# Designing a nanobody against a *Simonsiella muelleri* lipocalin-like protein

Our target is a lipocalin-like domain-containing protein from *Simonsiella muelleri*, possibly a single domain of it.

Target sequence: MVKNFTLLTLFSVLLTACGTPSTSSSNTPKNTRLTESHFLGKWLITEGSTPACQEITTFLPNRTWIISSNKSRTAGIWSFNDKTQKLTMQFTSSNLQANCEGDKLDANDFNQIKGIDAVHAVRVTPQGLFVETLDANGKPNNDSYHLQKLP

Starting nanobody, numbered sequentially along the chain: QVQLQESGGGLVQAGDSLRLSCAASGRTSRLKTLGWFRQAPGKEREFVAGIVLRIGLTHYADFVKGRFTISRDNVKNTVYLQMNSLKPEDTAVYYCAAARPIVPTWVEEKLDYWGQGTQVTVSS

Structure prediction before any mutation:
């Protein structure tokens, strides 16, 4: 008399315990203030970057910043105001070379944007920085992007 | 590989407002320049408004005179044209256009992607 009472199945239920429900609250410090030194170095612009085609912004101590992608280098000046917490950037020069998707500026196109201050609000995220462009009245214009720090 | 789709057009009365939307799909994360153009019957297509992303630089045609505002929702990959104080002269098909590189938004030939257009009709 062979009674196989094969109960079921202890295997499949363990996956429900993978919940991490309790810490989805924002852990960003309320008083975190950025300083100029926090920006220094290389950052991946995550929107549109892939392993094969990256768009990188670099902040240097001499107030120079550079966007680079493949052979393209477009440079400008930057500053950060510790009191207002605003980042200001403007373009000053470009080598007018193609980026990794073959897109180029020409000199007339670059002259339309050269020397214009772009003012940004910045906040810390778990992966780096969130940058949001401001209009002439200091209001967000919904043009924003993420920066992920690179080694 | 970029598709642009306008919406929000219609028939309105003079003085009314409309908001046009331009939804972008496909490989949209590389778009740096977006704009709105319009074409009235029997007229050449003309620039209305444009935005250069990353720096938030906006341009408006002179006839706009503060009545229209271009903006973006980067979560939805959508560019808007808020049109206030509409006049019968604003009656046209409105087109969304875009380019990957930064280009002057008013130069039609530099914009590689175009939507099909949405009709705006403003009656007196």
């Amino acid at each position: 008399m062979v009674k196989n009472f094969t109960l079921l199945t202890l295997f499949s239920v363990l996956l429900t315990a993978c919940g991490t429900p309790s810490t989805s609250s924002s852990n960003t410090p309320k008083n975190t203030r950025l300083t100029e030194s926090h920006f220094l170095g290389k950052w991946l612009i995550t929107e549109g970057s892939t392993p094969a085609c990256q768009e990188i912004t670099t902040f240097l101590p001499n107030r120079t910043w550079i966007i680079s992608s493949n052979k393209s280098r477009t440079a400008g000046i930057w500053s950060f105001n510790d009191k207002t917490q605003k980042l200001t950037m403007q373009f000053t020069s470009s080598n007018l070379q193609a980026n990794c998707e073959g897109d180029k500026l020409d000199a007339n196109d670059f002259n339309q944007i050269k020397g214009i201050d772009a003012v940004h609000a910045v906040r810390v995220t778990p992966q780096g920085l969130f940058v949001e462009t401001l209009d002439a009245n200091g209001k967000p214009n919904n043009d924003s992007y993420h920066l992920q720090k690179l080694p | 590989q970029v598709q642009l789709q306008e919406s929000g057009g219609g028939l309105v009365q003079a003085g009314d407002s409309l908001r046009l939307s331009c939804a972008a799909s496909g490989r949209t994360s590389r778009l740096k320049t977006l704009g709105w153009f319009r074409q009235a019957p029997g007229k050449e297509r003309e620039f209305v408004a444009g935005i250069v992303l990353r720096i938030g630089l906006t341009h408006y045609a002179d006839f706009v005179k503060g009545r229209f505002t271009i903006s973006r929702d980067n979560v939805k990959n959508t560019v808007y044209l808020q049109m206030n104080s509409l006049k019968p002269e604003d009656t046209a098909v409105y087109y969304c256009a875009a380019a990957r590189p930064i280009v002057p938004t008013w130069v039609e030939e530099k914009l590689d992607y175009w939507g099909q257009g949405t009709q705006v009709t403003v009656s007196s």

Every structure and binding outcome we discuss is a computed prediction, and none comes from an assay.

## 1. Positions 54, 100 and 110

In comparison to the starting design, our incumbent, the binder carrying Arg54→Ile, Arg100→His and Lys110→His shows a large predicted loss of affinity. Look at what these residues do originally. In CDR2, Arg54 forms a salt bridge with target Glu55. In CDR3, Arg100 pairs with target Glu101 and Asp103, and Lys110 with target Asp106 and Asp109. Isoleucine is uncharged and histidine mostly so, which probably leaves these acids without partners. We can only infer that, since the candidate has no reliable docked structure.

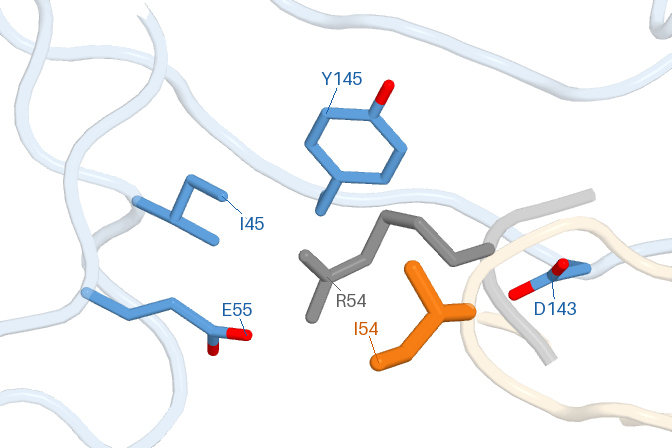
Arg54→Ile, laid onto the earlier design's pose near target Ile45, Glu55, Asp143 and Tyr145, with the old side chain gray, the new one orange and target residues blue. Dashes in these pictures mark polar contacts in a single prediction; some don't hold up in repeat predictions, and the text doesn't count them.

## 2. Positions 29, 53 and 101

Ser29→Phe, Leu53→Tyr and Pro101→Val, compared with the incumbent, are predicted to enhance affinity greatly. Val101 rests against target Asp103, which proline only grazed, and the binder's Thr105 gains a hydrogen bond to target Asp109. Tyr53 meets target Asp143 as leucine did, and Phe29 in CDR1 only brushes target Gly48. Replacing a rigid proline may let CDR3 settle, but the credit belongs to the set. All three mutations carry forward.

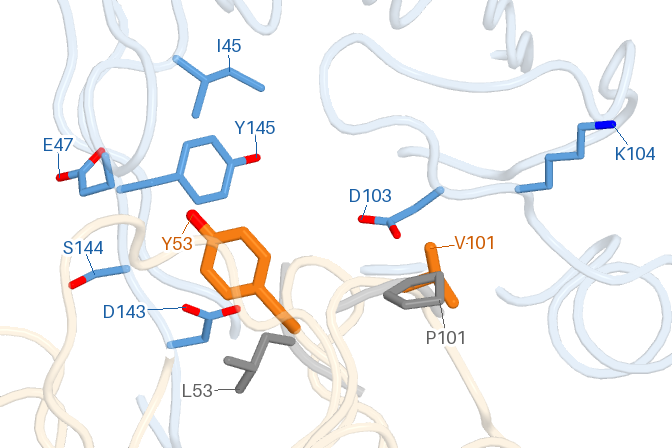
Pro101→Val and Leu53→Tyr, with target Asp103, Lys104 and Asp143.

## 3. Positions 54, 56 and 104

Judged against the incumbent, Arg54→Phe, Gly56→Asn and Pro104→Tyr confer diminished predicted binding. Phe54 gives up the salt bridge to target Glu55 and lies among target Trp65, Met89, Phe91, Ala118 and His120. Asn56 hydrogen-bonds to target Asn141, and Tyr104's backbone to target Asp109. Meanwhile, the binder's Thr105 loses its packing against target Asp109 and Gln112. New contacts, then, need not add up to a better design.

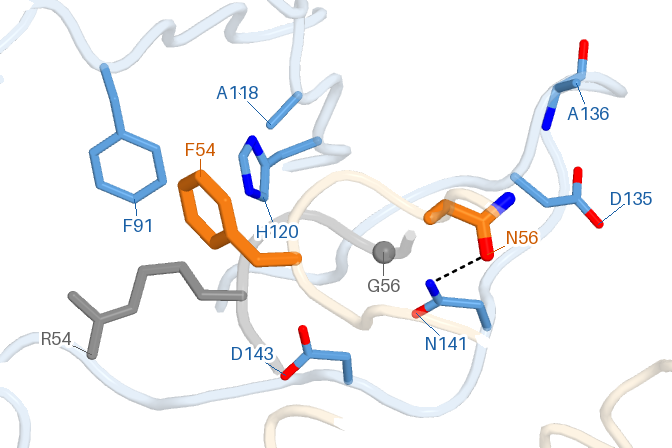
Arg54→Phe and Gly56→Asn, with target Phe91, Ala118, His120, Asn141 and Asp143.

## 4. Positions 53, 100 and 102

What is the effect of Tyr53→Asn, Arg100→Lys and Ile102→Met? Predicted engagement falls far below the incumbent's. Asn53 hardly reaches target Asp143. Lys100 keeps the salt bridge to target Asp103 but loses target Glu101, perhaps because it lacks arginine's broad charged group. Met102 leaves target Ile113 for Phe91 and Leu105. Any of these could contribute.

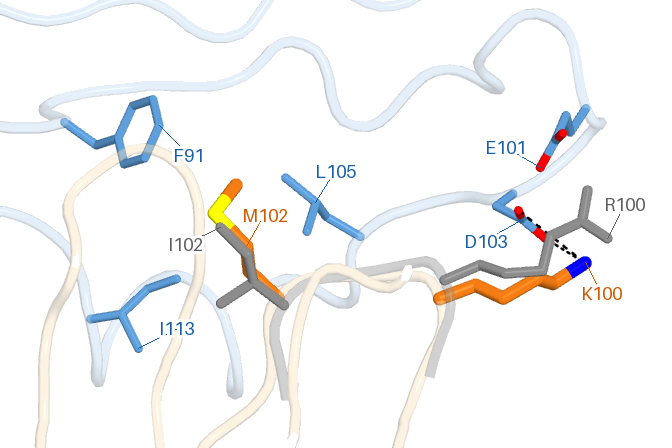
Ile102→Met and Arg100→Lys, with target Phe91, Glu101, Asp103, Leu105 and Ile113.

## 5. Positions 32 and 104

For Lys32→Arg with Pro104→Ala, the prediction is favorable. Arg32 in CDR1 keeps lysine's salt bridge to target Glu55. Ala104 covers less of the target helix than proline did, but its backbone now hydrogen-bonds to target Asp109, plausibly through the amide hydrogen that proline lacks. The binder repositions, and its Thr105 gains contact with target Asn108. This becomes the incumbent.

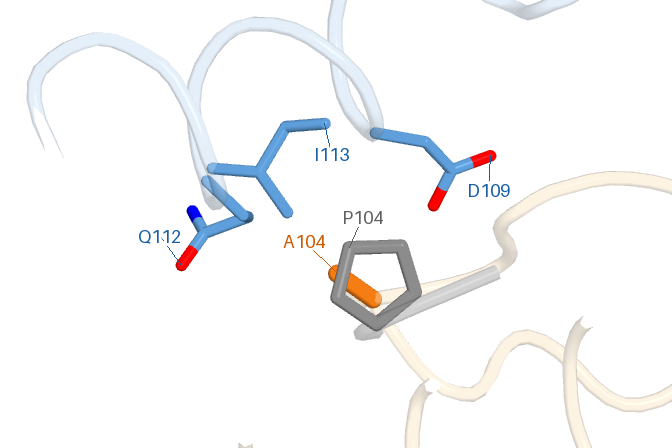
Pro104→Ala, with target Asp109, Gln112 and Ile113.

## 6. Position 57

In comparison to the incumbent, the binder carrying Leu57→Val shows essentially no change in predicted affinity. Leucine in this CDR2 position skims target Ile113 and Ile116, while valine sits against Ile116. Either aliphatic side chain seems adequate at this hydrophobic edge, and we keep leucine.

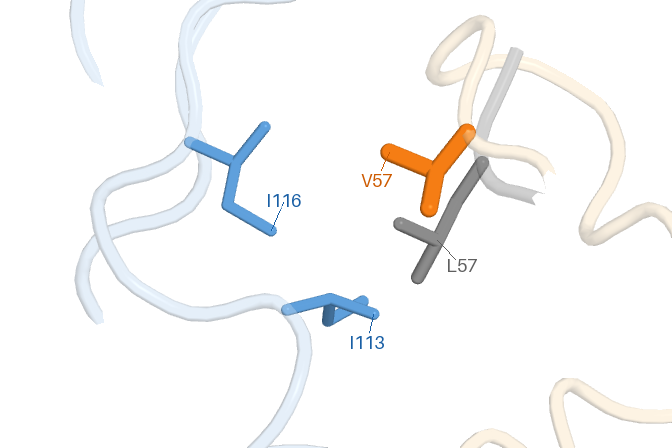
Leu57→Val, with target Ile113 and Ile116.

## 7. Positions 27 and 30

Arg27→Gln and Arg30→Asn, compared with the incumbent, are predicted to preserve affinity. These CDR1 arginines lose their salt bridges to target Glu101. Gln27 makes no lasting contact, while Asn30 hydrogen-bonds to that glutamate. As the binder shifts, its Arg100 pairs with target Glu101, which may compensate. The incumbent stays.

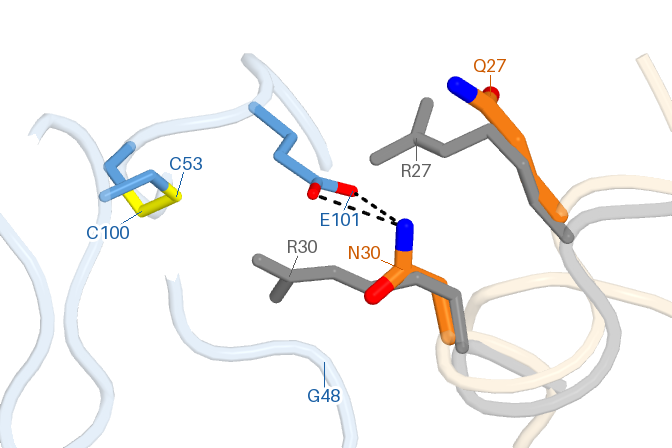
Arg30→Asn and Arg27→Gln, with target Gly48, Cys53, Cys100 and Glu101.

## 8. Positions 27, 53 and 104

Judged against the incumbent, Arg27→His, Tyr53→Ala and Ala104→Gln confer weaker predicted binding. His27 loses target Glu101, although we just saw that loss tolerated. Ala53, like tyrosine, only grazes target Asp143. Gln104 keeps the backbone bond to target Asp109 and reaches target Ile113. The binder moves, and its framework Arg72 loses a backbone bond to target Asn142. These contacts point to no single cause.

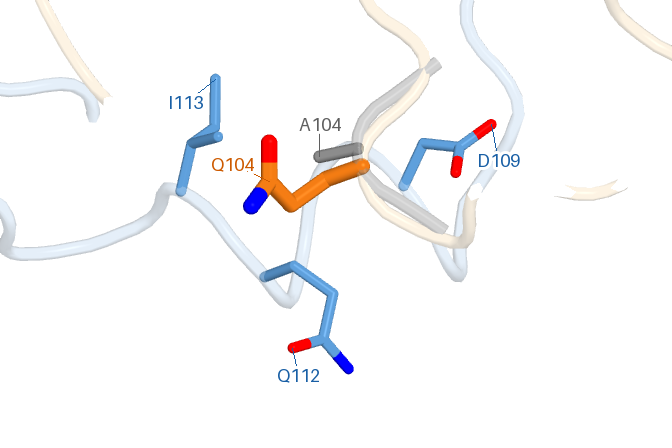
Ala104→Gln, with target Asp109, Gln112 and Ile113.

## 9. Positions 30, 102 and 104

With Arg30→Ile, Ile102→Thr and Ala104→Leu, predicted engagement is reduced relative to the incumbent. Ile30 loses the salt bridge to target Glu101 and the hydrogen bond to target Gly48. The smaller, polar Thr102 no longer sits snugly on target Ile113. Leu104 reaches that isoleucine, but the binder shifts and its Thr105 loses packing against target Asn108 and Asp109. Bulk at 104 may disturb its neighbor, though nothing isolates that effect.

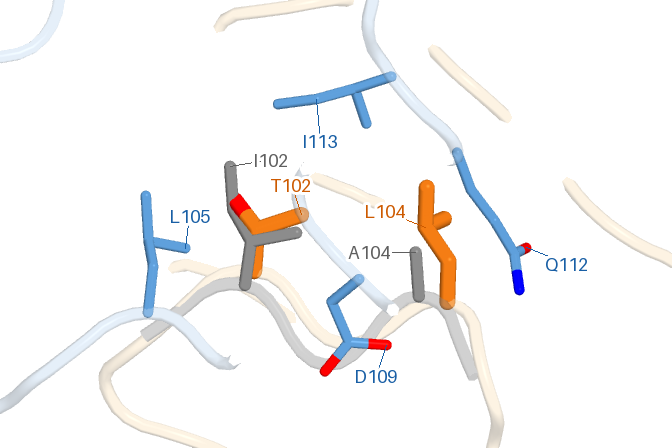
Ala104→Leu and Ile102→Thr, with target Leu105, Asp109, Gln112 and Ile113.

## 10. Position 55

For Ile55→Leu, the prediction is no appreciable effect. Isoleucine in CDR2 nestles among target Phe91, Ile113 and Ala118, and leucine keeps Phe91 and Ile113. This nonpolar patch seems to accept either shape. We retain isoleucine.

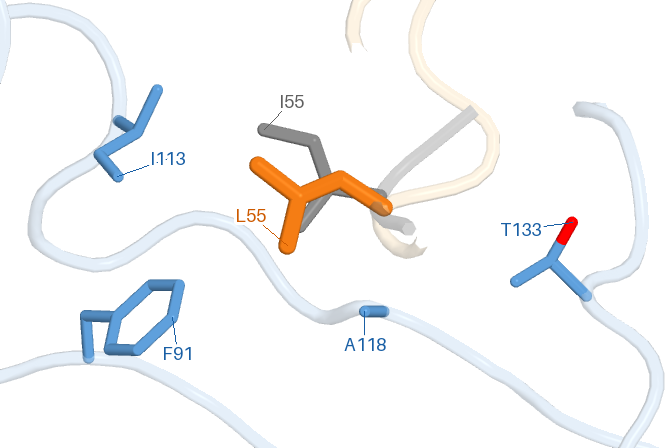
Ile55→Leu, with target Phe91, Ile113, Ala118 and Thr133.

## 11. Positions 54 and 101

In comparison to the incumbent, the binder carrying Arg54→Leu and Val101→Glu shows about the same predicted affinity. Leu54 loses the salt bridge to target Glu55 but keeps the backbone bond to target Asp143 and the contact with target Tyr145. The binder's new Glu101 touches target Leu105 in place of Asp103. So the charge at 54 looks dispensable, at least in this pairing. Neither mutation carries forward.

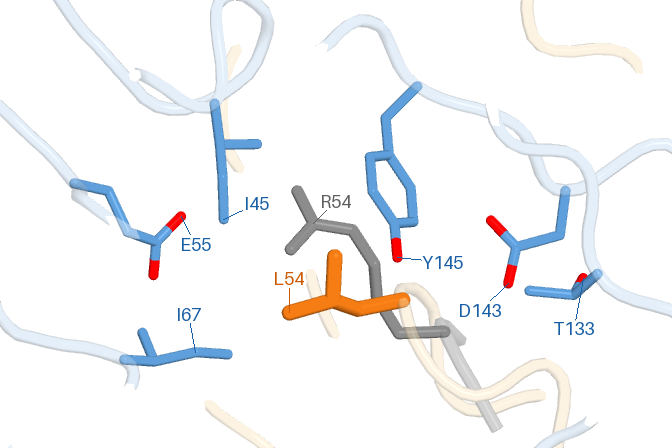
Arg54→Leu, with target Ile45, Glu55, Asp143 and Tyr145.

## 12. Positions 101 and 110

Val101→Gly and Lys110→Ser, compared with the incumbent, are predicted to reduce affinity sharply. Glycine gives up most of valine's contact with target Asp103 and may loosen CDR3. Serine, short and neutral, loses the salt bridges to target Asp106 and Asp109. As in our first candidate, a large drop accompanies losing Lys110, again alongside another change.

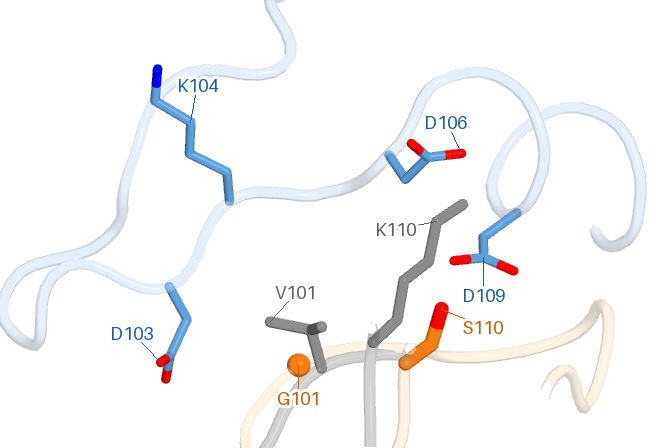
Lys110→Ser and Val101→Gly, with target Asp103, Lys104, Asp106 and Asp109.

## 13. Position 32

Judged against the incumbent, Arg32→Lys confers no real change in predicted binding. Either residue forms the salt bridge to target Glu55. This reversal suggests that candidate 5 owed its gain mainly to Pro104→Ala. Arginine stays.

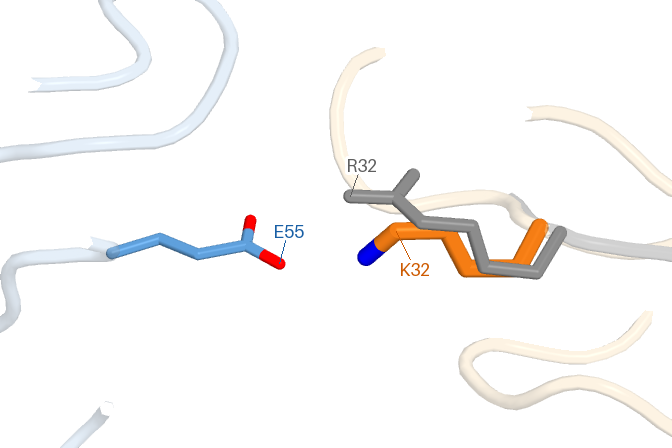
Arg32→Lys, with target Glu55.

## 14. Positions 29 and 101

Under Phe29→Leu and Val101→Asp, predicted engagement drops below the incumbent's. Leu29 loses phenylalanine's contact with target Gly48. Asp101 hydrogen-bonds to the backbone of target Leu105, but also lies against target Asp103. Repulsion is plausible, since the longer glutamate, tolerated earlier, sat against Leu105 instead. The lost aromatic contact could matter too.

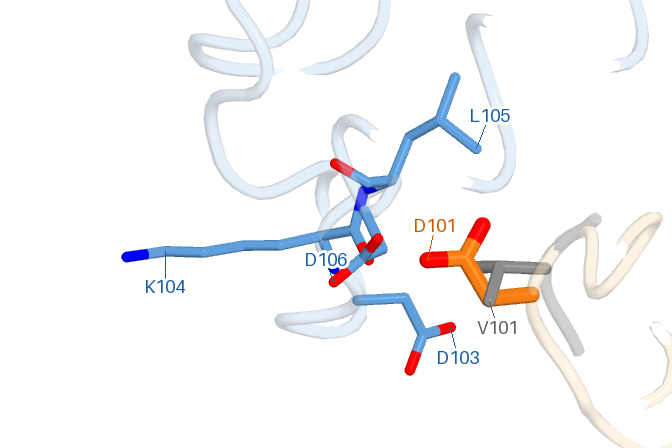
Val101→Asp, with target Asp103, Lys104, Leu105 and Asp106.

## 15. Positions 53 and 55

For Tyr53→Asp with Ile55→Glu, the prediction is unfavorable. Asp53 puts a negative charge close to target Asp143. Glu55 on the binder brings another into the nonpolar patch, keeping target Phe91 but losing Ile113 and Ala118. Charge repulsion and the cost of stripping water from a carboxylate are both reasonable explanations.

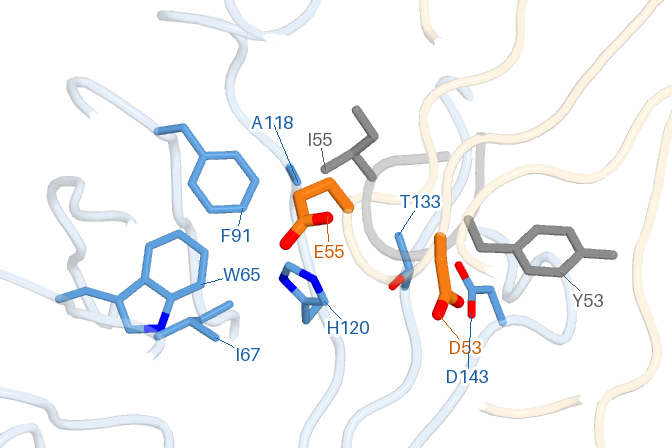
Ile55→Glu and Tyr53→Asp, with target Trp65, Phe91, Ala118 and Asp143.

## 16. Position 54

In comparison to the incumbent, the binder carrying Arg54→Pro shows a large loss of predicted affinity. The binder shifts, and proline touches target Val2 and Phe91. Gone are the salt bridge to target Glu55, the contact with target Tyr145 and the backbone bond to target Asp143. Because leucine was tolerated without the salt bridge, the likelier problem is proline's constrained backbone and missing amide hydrogen.

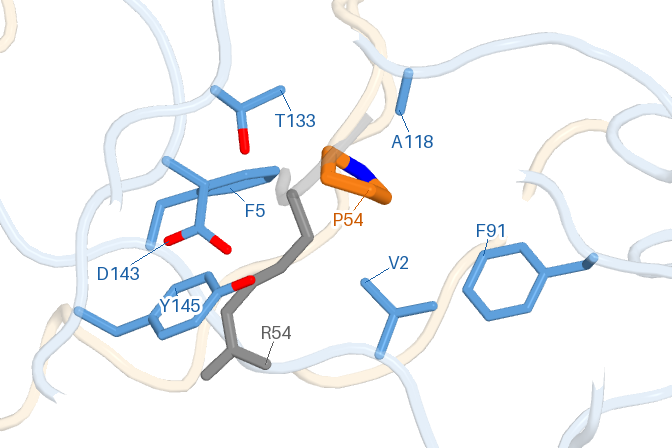
Arg54→Pro, with target Val2, Phe91, Asp143 and Tyr145.

## 17. Position 53

Tyr53→Leu, compared with the incumbent, is predicted to enhance affinity. Leucine fits against target Asp143, which tyrosine now only brushes, and the gain comes despite the binder's Arg72 losing its salt bridge to that aspartate. We carry leucine forward. It is the starting residue, so candidate 2 probably owed its gain to its other mutations.

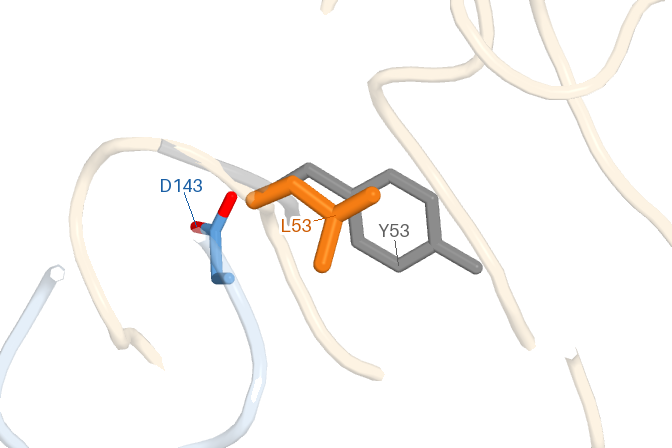
Tyr53→Leu, with target Asp143.

## 18. Position 53

Judged against the incumbent, Leu53→Ser confers diminished predicted binding. Serine scarcely reaches target Asp143. Elsewhere, the binder's Arg32 loses target Glu55, and its Arg72 loses its hydrogen bonds to target Asn142. We can infer that leucine's compact bulk helps seat this side of the nanobody, so we keep it.

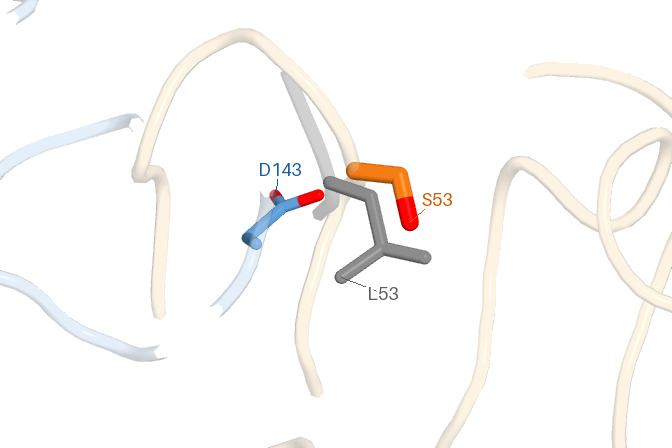
Leu53→Ser, with target Asp143.

## What this target wants

Our best design is candidate 17, which carries Ser29→Phe, Lys32→Arg, Pro101→Val and Pro104→Ala. It is predicted to bind far better than the start, with a confidently modelled interface.

Final sequence: QVQLQESGGGLVQAGDSLRLSCAASGRTFRLRTLGWFRQAPGKEREFVAGIVLRIGLTHYADFVKGRFTISRDNVKNTVYLQMNSLKPEDTAVYYCAAARVIVATWVEEKLDYWGQGTQVTVSS

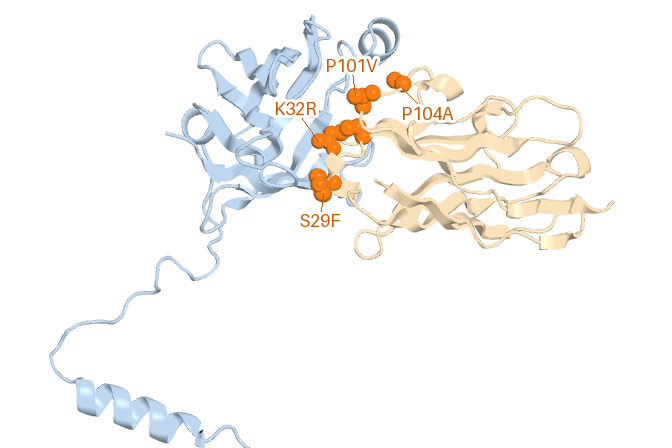
The whole final complex, with the target pale blue, the binder pale orange and side chains that differ from the start as orange spheres.

The predictions favor positive charge facing the target's acids: lysine or arginine at binder position 32 for Glu55, arginine at 100 for Asp103, and lysine at 110 for Asp106 and Asp109. The case for 100 and 110 rests on combined mutations, and the arginines at 27 and 30 look more negotiable.

They also favor aliphatic side chains: leucine at binder position 53 against target Asp143, isoleucine or leucine at 55 against target Phe91 and Ile113, and isoleucine at 102, also against Ile113. Phe29 and Val101 are worth keeping, though neither is tested alone.

Finally, they favor backbone hydrogen bonds from binder position 54 to target Asp143, and from a small residue at 104 to target Asp109, beside the binder's Thr105. They argue against proline at 54 or 104 and serine at 53, and more tentatively against acids at 53 and 55, glycine or aspartate at 101, and bulk at 104.